The target is the HTH HARE-type domain-containing protein from Hungatella hathewayi, and the binder is a nanobody. Residues are numbered sequentially along each chain.

Target sequence: MGYSFLDLAKEVLEYESIPLSVEEIWEAAGRNGLLEKLSSSGTPPFRTLSARIYVDLKNNQDTIFEQVSKRPAKFFLKGQTAGL

Starting nanobody: QVQLQESGGGLVQPGGSLRLSCAASGSVSSIELMGWYRQAPGKQREQVATISTDGYTEYADSVKGRFTISRDNAKNTVYLQMNSLKPEDTAVYYCNAFYSLDEYEYDQSWGQGTQVTVSS

Predicted starting complex, target first:
């Protein structure tokens, strides 16, 4: 129904086409006006996006995300080839 | 570590209401997100509602407008007010807390589950 943090992360990763940290996803979302699309609440803090991606990775068998590195933590979309 | 204590489940008729509670203890300052999941027999566990420590909420489409998640930050307790209950809401409801161990590592805790049964 509504536009979620995970929808926002998907959109950013599709457009940028490289693995990104949560901070980089947040910054790109801000630059592209995506934060306003989170219409079900006010402006959420950066920490909320980080928690929601990790929760999805741990709890959603159908997650579209993957963590591609740990130090620094970077995320990408399953089945998409990154320009490394 | 974070420990969770759930309460509030039960048997209710269609159209009825229940309120679930989940109190967190332990390393509560490290909690980033709390929420409710549910699992009906033969189905995958699904996210129902979540709330961040700053009060930002998200709901599954199937419960939006009927369920309300809220948080008492002073008591580290989240509540799920379930109104207009339907037989399809019958499930075991689990509280979940997602918390940081350090900058690079997260963990989560689950409650024991509480049965909600909506039946005439």
């Amino acid at each position: 129904m509504g536009y979620s943090f995970l929808d926002l992360a998907k959109e950013v990763l599709e457009y940028e086409s490289i693995p990104l940290s949560v901070e980089e996803i947040w910054e790109a979302a801000g630059r592209n006006g995506l934060l306003e699309k989170l219409s079900s609440s006010g402006t959420p803090p950066f920490r909320t996006l980080s928690a929601r991606i990790y929760v999805d990775l741990k709890n959603n068998q159908d997650t579209i995300f993957e963590q591609v590195s740990k130090r620094p933590a970077k995320f990408f979309l399953k089945g998409q080839t990154a320009g490394l | 570590q974070v420990q969770l204590q759930e309460s509030g489940g039960g048997l209710v008729q269609p159209g009825g209401s229940l309120r679930l509670s989940c109190a967190a203890s332990g390393s509560v300052s490290s909690i980033e997100l709390m929420g409710w999941y549910r699992q009906a027999p033969g189905k995958q566990r699904e996210q129902v509602a979540t709330i961040s420590t700053d009060g930002y909420t998200e709901y599954a489409d199937s419960v939006k407008g009927r369920f309300t998640i809220s948080r008492d930050n002073a008591k580290n307790t989240v509540y799920l007010q379930m109104n207009s209950l339907k037989p399809e809401d019958t499930a075991v409801y689990y509280c979940n807390a997602f918390y940081s161990l350090d900058e690079y590592e997260y963990d989560q805790s689950w409650g024991q589950g509480t049965q909600v049964t909506v039946s005439s």

Everything told here, structures and outcomes alike, is computed from predicted complexes judged at the binding interface; nothing is measured.

## Glu54 and Ser102

What happens when Asp54, in the second binding loop (CDR2), changes to Glu, and Asp102, in the third (CDR3), changes to Ser?

The pair is predicted to be very helpful, and this candidate becomes the parent, the design that the next one is built on. Asp54 hardly reaches the target's Pro45. Glu54 packs against Pro45, forms a salt bridge with Arg47 and hydrogen-bonds to Thr48. Residue 102 has no steady target contact before or after. Glu keeps the negative charge on a longer side chain, which probably helps it reach Arg47. The share due to Ser102 is unknown.

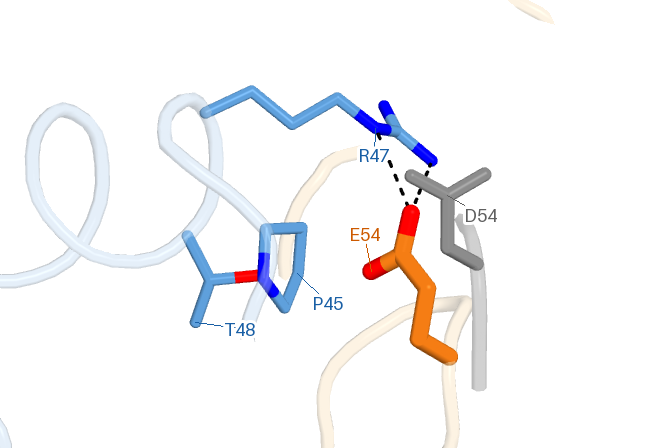
Asp54 to Glu, with the old side chain in gray, the new one in orange and target residues Pro45, Arg47 and Thr48 in blue. Here and below, any dashes link polar atoms that lie close in one sampled model; the discussion ignores those that don't recur across predictions.

## Asn56 and Phe104

What do Tyr56 to Asn, in CDR2, and Tyr104 to Phe, in CDR3, do together?

They bring a predicted gain, and the candidate becomes the new parent. Tyr56 packs on the target's Phe5, Ser39, Pro44 and Pro45, while its backbone hydrogen-bonds to Arg52. Asn56 keeps the backbone bond and the Phe5 contact, gives up the others, and adds a side-chain hydrogen bond to Arg52. Phe104 loses Tyr104's hydrogen bond to Glu23 but adds packing on Val22 to that on Phe46, Ser50 and Tyr54. Asn's small polar side chain may suit the spot beside Arg52, though the two effects cannot be separated.

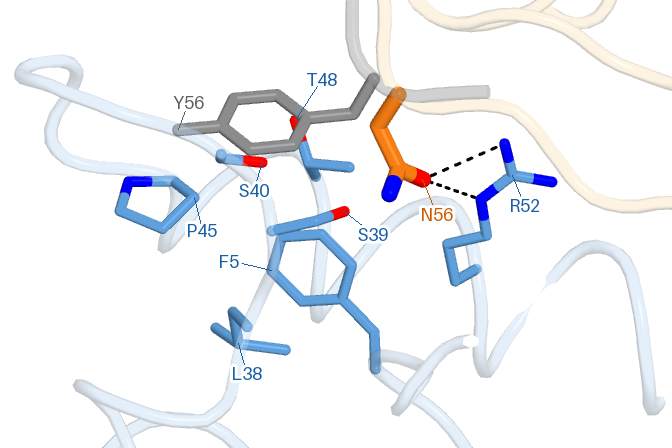
Tyr56 to Asn, shown near target residues Phe5, Pro45, Thr48 and Arg52.

## Phe51 and Arg98

How does the interface respond to Ile51 to Phe, in CDR2, and Phe98 to Arg, in CDR3?

The modelled interface deteriorates badly, so the parent stays. In the parent, Ile51 only grazes the target's Arg52, while Phe98 packs on Ala51, Tyr54, Val55 and Lys58. The candidate has no dependable predicted placement on the target, so its new contacts cannot be read. One plausible factor is that Arg98 brings positive charge close to Lys58.

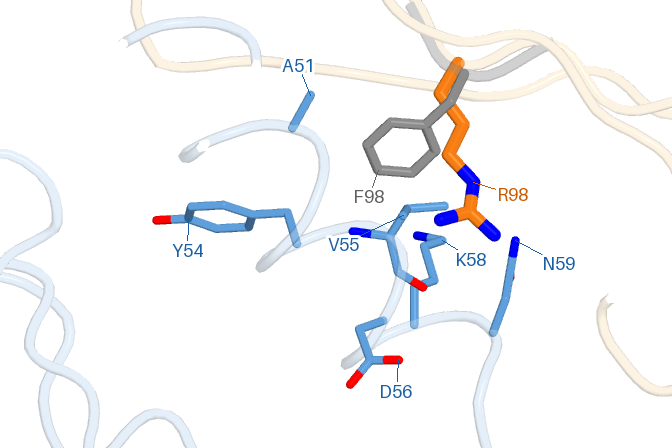
Phe98 to Arg, laid onto the earlier design's pose beside target residues Ala51, Tyr54, Val55 and Lys58.

## Ala32 and Lys57

What if Glu32, in CDR1, becomes Ala and Thr57, in CDR2, becomes Lys?

This is expected to reduce affinity strongly, and the parent is kept. Glu32 packs on the target's Ala51; Ala32 makes only slight contact with Arg47 and Ala51. Residue 57 grazes Arg52 either way. Elsewhere, the backbones of Ile31 and Phe104 gain hydrogen bonds to Arg47 and Tyr54, but Phe104 loses its packing on Ser50 and Tyr54. Removing an acid near Arg47 may contribute to the loss.

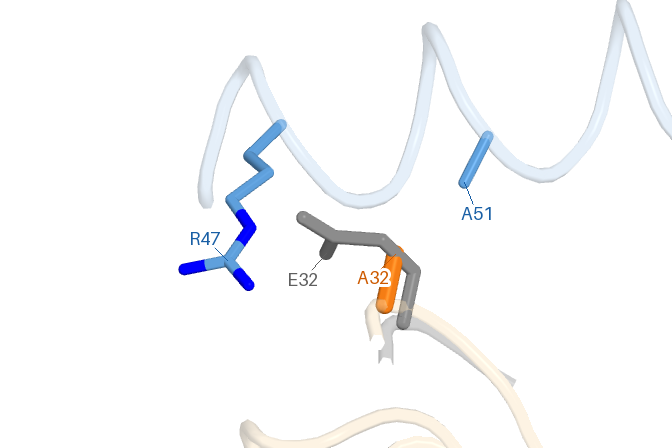
Glu32 to Ala, shown with target residues Arg47 and Ala51.

## Met33 and Leu56

Leu33, in CDR1, changes to Met, and Asn56, in CDR2, changes to Leu: how does the candidate fare?

A large predicted loss follows, and the parent is unchanged. Leu33 packs on the target's Ala51, Arg52 and Val55. Asn56 touches Phe5 and hydrogen-bonds to Arg52 through both backbone and side chain. The candidate's pose is too uncertain to show what replaces these contacts. Leu56 has no polar side-chain group to offer Arg52, which may be part of the problem.

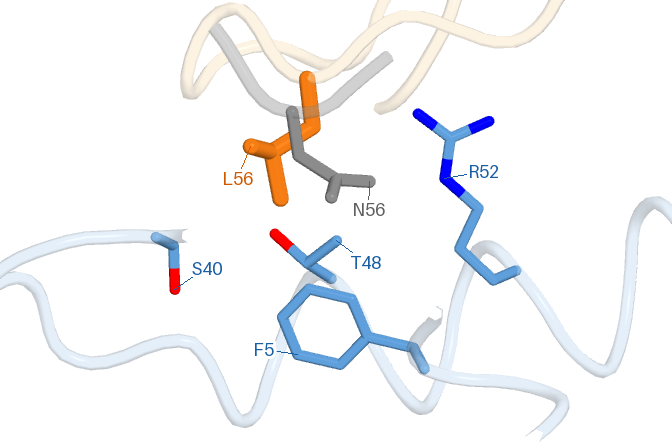
Asn56 to Leu, shown near target residues Phe5, Ser40, Thr48 and Arg52.

## Glu52 and Ser98

What is the effect of Ser52 to Glu, in CDR2, combined with Phe98 to Ser, in CDR3?

The pair is predicted to be very harmful; the parent remains. Ser52 lightly touches the target's Thr48 and Arg52, whereas Phe98 covers Ala51, Tyr54, Val55 and Lys58. No trustworthy pose emerges for the candidate. Ser is much smaller than Phe and polar, so it probably cannot fill the same space, but the role of Glu52 stays open.

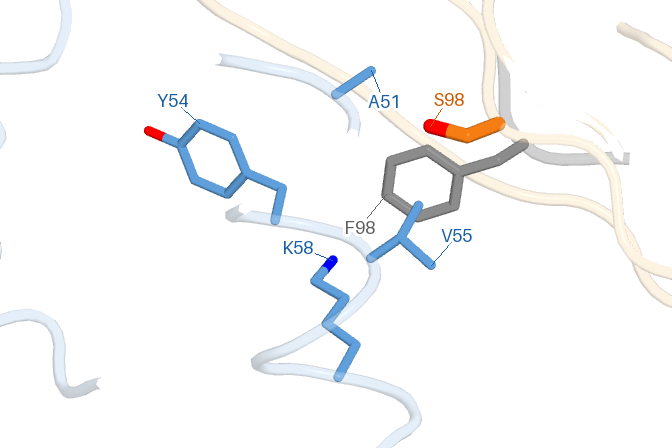
Phe98 to Ser, shown with target residues Ala51, Tyr54, Val55 and Lys58.

## Phe33 and Asp56

Does the interface accept Leu33 to Phe, in CDR1, alongside Asn56 to Asp, in CDR2?

It is expected to hurt considerably, and the parent holds. Phe33 still packs on the target's Ala51 and Arg52 but no longer on Val55. Asp56 keeps the Phe5 contact and the backbone hydrogen bond to Arg52, and trades its side-chain hydrogen bond for a salt bridge with the same residue. These contacts look largely intact, so they do not explain so large a loss.

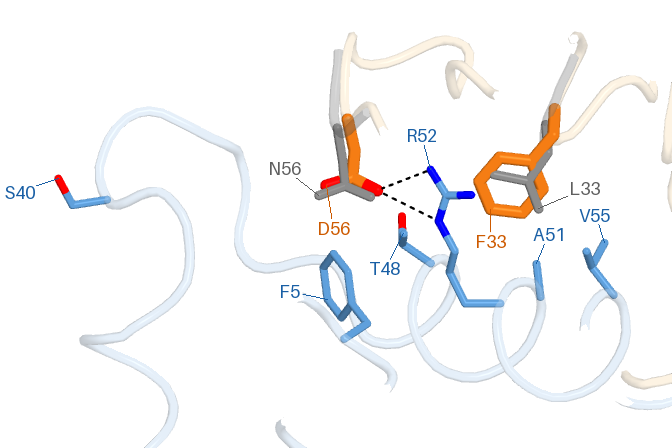
Leu33 to Phe and Asn56 to Asp, shown with target residues Phe5, Ala51, Arg52 and Val55.

## Arg103 and Asp104

What follows from Glu103 to Arg and Phe104 to Asp, neighbors in CDR3?

These replacements are expected to enhance affinity, and the candidate becomes the parent. Glu103 has no steady contact, but Arg103 forms a salt bridge with the target's Glu23. Phe104 packs on Val22, Phe46, Ser50 and Tyr54; Asp104 keeps only Tyr54 from that set, adding a hydrogen bond to it and packing on Ala73. Putting a positive charge near Glu23, where a negative one had been, plausibly helps.

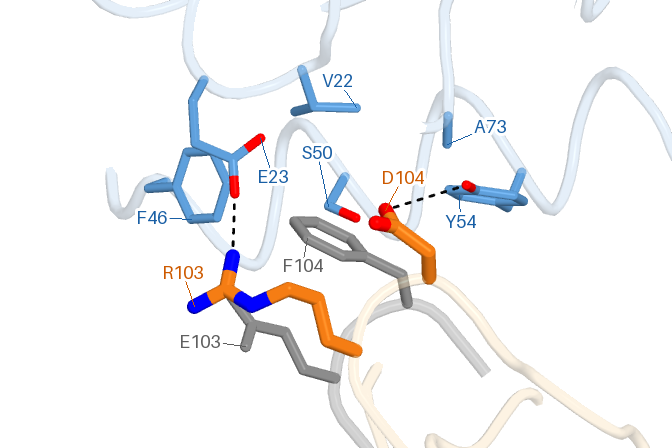
Glu103 to Arg and Phe104 to Asp, shown near target residues Glu23, Ser50, Tyr54 and Ala73.

## Asp33 and Asn103

How does the parent take Leu33 to Asp, in CDR1, with Arg103 to Asn, in CDR3?

Poorly: a large loss is predicted, and the parent stays. Asp33 gains a salt bridge with the target's Arg52 but abandons Ala51 and Val55. Asn103 has no steady contact, so the salt bridge with Glu23 disappears. Asn56 picks up hydrogen bonds to Ser40 and Thr48, while Thr50 and Glu54 lose theirs to Arg52 and Thr48. Uncharged Asn cannot replace Arg's ionic contact, a likely part of the cost.

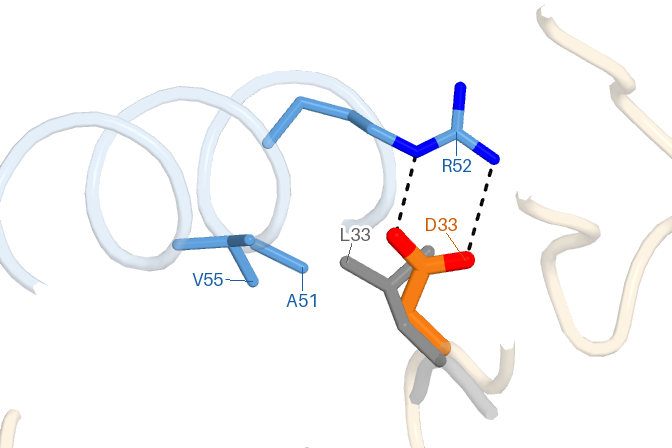
Leu33 to Asp, shown with target residues Ala51, Arg52 and Val55.

## Glu33 and Ile106

What becomes of the interface with Leu33 to Glu, in CDR1, and Tyr106 to Ile, in CDR3?

It deteriorates sharply in the model, and the parent is retained. Leu33 packs on the target's Ala51, Arg52 and Val55; Tyr106 hydrogen-bonds to Ser50 and packs on Ala51 and Tyr54. The candidate's placement is too unsure to trace new contacts. Ile lacks the hydroxyl that Tyr carries, so losing the Ser50 bond may matter.

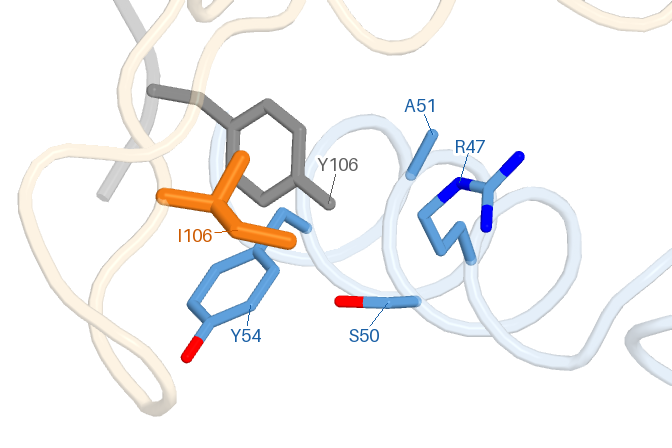
Tyr106 to Ile, shown with target residues Arg47, Ser50, Ala51 and Tyr54.

## Tyr56 and Ala98

What does Asn56 to Tyr, in CDR2, do in the company of Phe98 to Ala, in CDR3?

The combination is predicted to be very harmful, so the parent is kept. Tyr56 reaches the target's Ser39 and Pro44 and keeps Phe5 and the backbone bond to Arg52, but loses Asn56's side-chain bond to Arg52 and its packing on Thr48. Ala98 still touches Tyr54 but not Val55. Glu58 gains a salt bridge with Arg52, while Asp104 lets go of Tyr54. Ala's smaller side chain probably covers less of the surface than Phe.

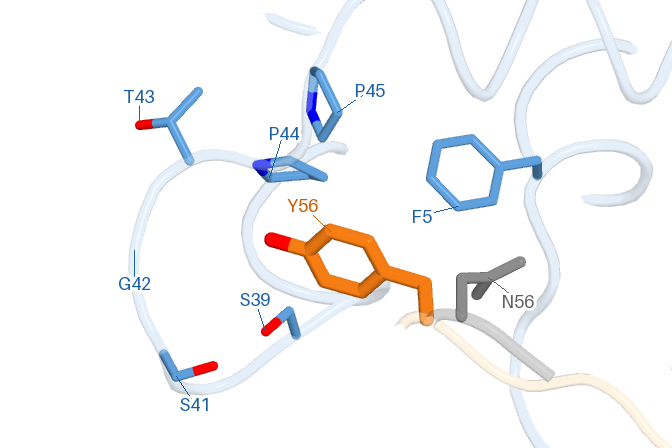
Asn56 to Tyr, shown near target residues Phe5, Ser39, Pro44 and Pro45.

## Tyr98 and Gly104

Phe98 to Tyr and Asp104 to Gly both fall in CDR3: what is their joint effect?

Affinity is expected to drop greatly, and the parent is unchanged. Tyr98 packs on the target's Ala51, Tyr54, Val55 and Lys58, more residues than Phe98 touches in the parent. Gly104 has no steady contact, ending the hydrogen bond to Tyr54 and the packing on Tyr54 and Ala73. Arg103 also loses its salt bridge with Glu23, and Tyr106 its bond to Ser50. Gly has no side chain with which to replace Asp104's contacts, which may contribute.

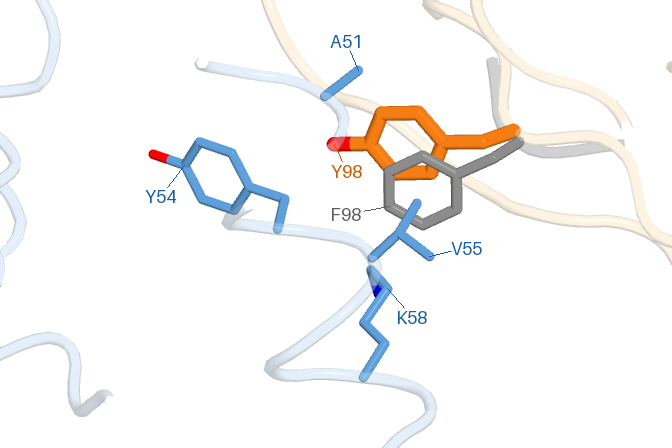
Phe98 to Tyr, shown with target residues Ala51, Tyr54, Val55 and Lys58.

## Tyr96 and Pro98

What about Asn96 to Tyr with Phe98 to Pro, again in CDR3?

A plain loss is predicted, and the parent stays. Tyr96 packs on the target's Val55 and hydrogen-bonds to Asn59, which Asn96 barely meets. Pro98 keeps packing on Tyr54 and Val55. Glu32 gains a hydrogen bond to Thr48 as Glu54 loses one, and Leu33 drops Val55. The listed contacts do not clearly account for the result.

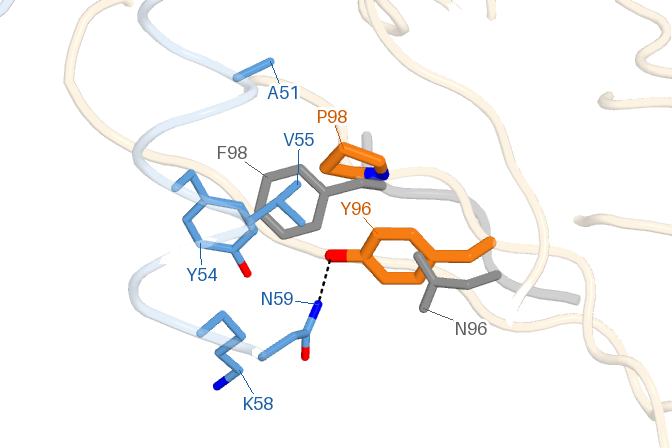
Asn96 to Tyr and Phe98 to Pro, shown with target residues Tyr54, Val55, Lys58 and Asn59.

## Leu98 and Gly104

And if Phe98 becomes Leu while Asp104 becomes Gly?

The candidate is predicted to be harmful, though not drastically, and the parent remains. Leu98 packs on the target's Ala51, Val55 and Lys58 but gives up Tyr54. Gly104 only brushes Tyr54. Arg103 loses Glu23 and Leu33 loses Ala51, while Glu58 gains a salt bridge with Arg52. Leu is not aromatic, so it may be a weaker partner for Tyr54, but Gly104 clouds the comparison.

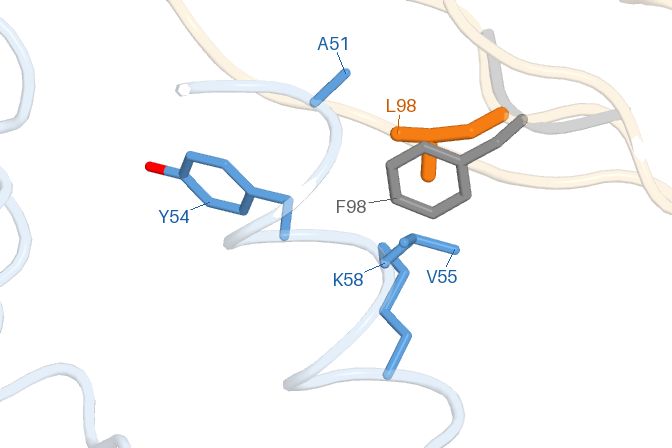
Phe98 to Leu, shown with target residues Ala51, Tyr54, Val55 and Lys58.

## Leu106 and Glu108

How does the model judge Tyr106 to Leu and Gln108 to Glu, late in CDR3?

As a large predicted loss; the parent is kept. Leu106 still packs on the target's Ala51 and Tyr54 but loses the hydrogen bond to Ser50. Glu108 forms a salt bridge with Lys58 in place of Gln108's hydrogen bond to Asn59. Asp104 loses its side-chain contacts with Tyr54, though its backbone now bonds there. Leu has no hydroxyl to offer Ser50, a plausible weakness.

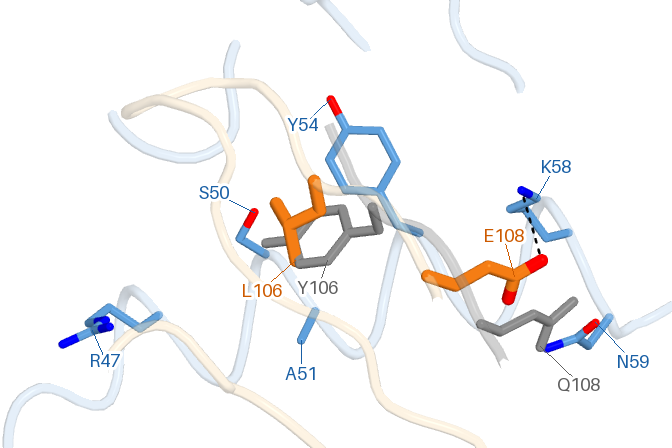
Tyr106 to Leu and Gln108 to Glu, shown with target residues Ser50, Tyr54, Lys58 and Asn59.

## Asp96 and Lys106

What do Asn96 to Asp and Tyr106 to Lys, both in CDR3, bring?

They are expected to hurt badly, and the parent holds. Residue 96 grazes the target's Asn59 before and after. Lys106 packs only on Tyr54, losing Ala51 and the hydrogen bond to Ser50. Arg103 loses its salt bridge with Glu23, while Ser52 and Glu58 gain contacts with Thr48 and Arg52. Lys lacks Tyr's aromatic ring, which may explain part of the loss.

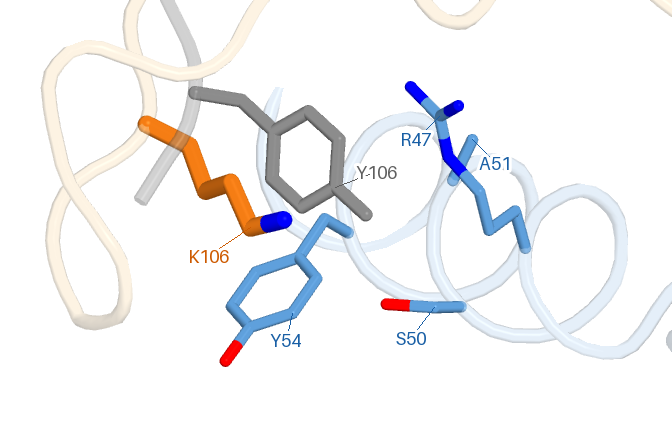
Tyr106 to Lys, shown with target residues Arg47, Ser50, Ala51 and Tyr54.

## Ile53 and Phe106

What changes with Thr53 to Ile, in CDR2, and Tyr106 to Phe, in CDR3?

The modelled interface worsens greatly, and the parent is unchanged. Ile53 now packs on the target's Arg47. Phe106 keeps Tyr54 but loses Ala51 and the hydrogen bond to Ser50. Ser30 and Ser52 gain hydrogen bonds to Arg47 and Thr48, yet Glu32 and Leu33 both let go of Ala51. Phe keeps the ring but not the hydroxyl, so the missing Ser50 bond may be costly.

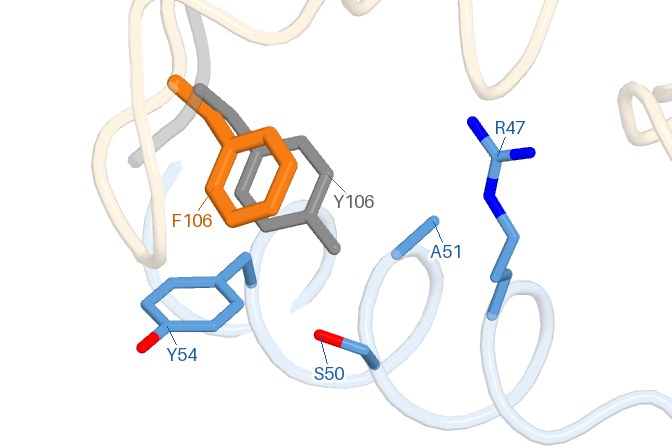
Tyr106 to Phe, shown with target residues Arg47, Ser50, Ala51 and Tyr54.

## Asp33 and Trp54

What is the result of Leu33 to Asp, in CDR1, with Glu54 to Trp, in CDR2?

A severe predicted loss; the parent stays. Leu33's packing on the target's Ala51, Arg52 and Val55 is at stake, as are Glu54's contacts with Pro45, Arg47 and Thr48. The candidate yields no reliable pose. Trp carries no charge to pair with Arg47, which may be one reason.

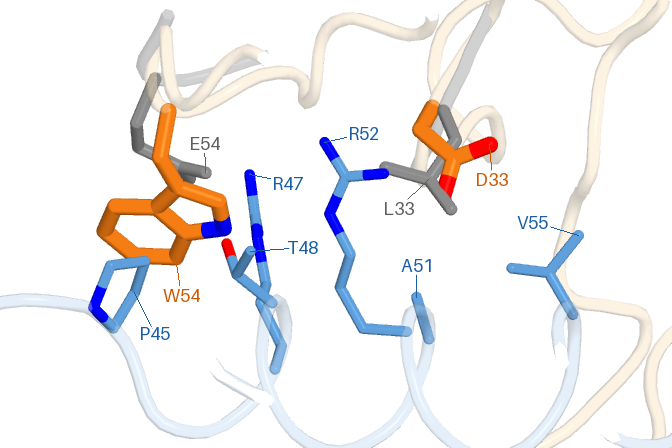
Leu33 to Asp and Glu54 to Trp, laid onto the earlier design's pose near target residues Arg47, Thr48, Ala51 and Arg52.

## Asp32 and Val98

Finally, how do Glu32 to Asp, in CDR1, and Phe98 to Val, in CDR3, perform?

They are predicted to be harmful, to a plain degree, and the parent is retained. Asp32 keeps the salt bridge with the target's Arg47 but not the packing on Ala51. Val98 still packs on Tyr54 and Val55. Asp104 loses Tyr54, while Glu58 gains a salt bridge with Arg52. Asp's shorter side chain may be why Ala51 is lost.

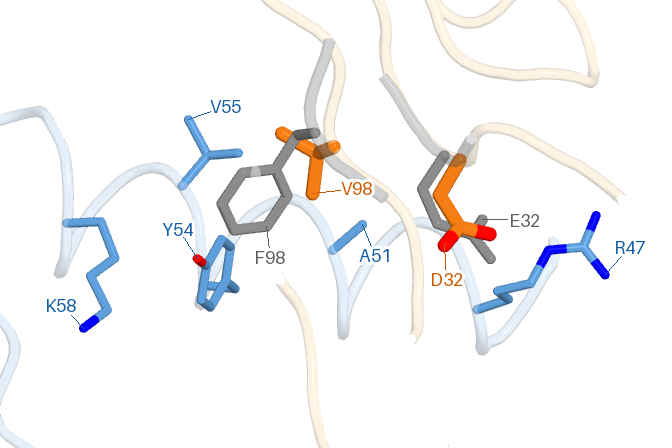
Glu32 to Asp and Phe98 to Val, shown with target residues Arg47, Ala51, Tyr54 and Val55.

## The design that stands

Which design is best overall? It is the parent carrying Glu54, Ser102, Asn56, Phe104 replaced in turn by Asp104, and Arg103. Its predicted gain over the starting nanobody is large.

Best design: QVQLQESGGGLVQPGGSLRLSCAASGSVSSIELMGWYRQAPGKQREQVATISTEGNTEYADSVKGRFTISRDNAKNTVYLQMNSLKPEDTAVYYCNAFYSLSRDEYDQSWGQGTQVTVSS

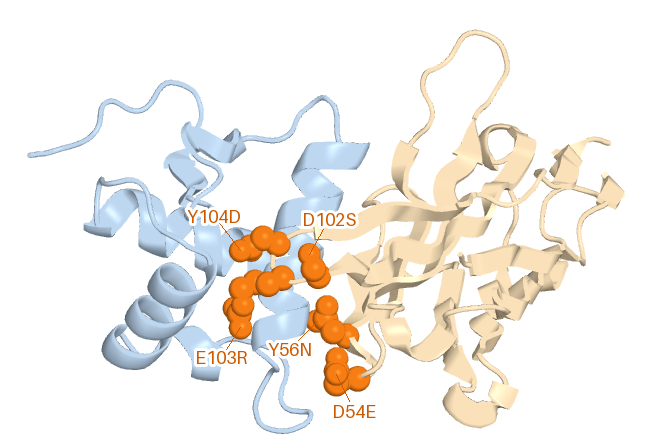
The whole final complex, with the target in pale blue, the binder in pale orange and the side chains that differ from the start as orange spheres.

## What this target wants from a binder

What do the predictions favor? Every candidate carries two replacements, so each lesson about a single position is tentative.

Against the target helix holding Ser50, Ala51, Tyr54, Val55 and Lys58, they favor Phe98 and Tyr106. Every replacement tried at 98, whether smaller, polar, charged or even Tyr, comes with a loss, including some that keep most contacts. At 106, Ile, Leu, Lys and Phe all accompany large losses; a side chain with both a ring and a hydroxyl looks best. Leu33 belongs to the same surface: Met, Phe, Asp and Glu all fare much worse there, even when Asp gains a salt bridge with Arg52.

Around the target's Arg47 and Arg52, acidic and polar side chains look suitable. Glu is favored at 54 and 32, and Asn at 56, where Leu, Asp and Tyr each appear in losing pairs. At the target's Glu23, a positive side chain such as Arg103 fits, with Asp104 beside it meeting Tyr54.

What is best avoided? The predictions warn against disturbing Leu33, Phe98 or Tyr106, and against giving up the charges at 54 and 103. They also caution that a new contact is no guarantee of a better interface: several losing candidates gain salt bridges or hydrogen bonds while contacts elsewhere fall away.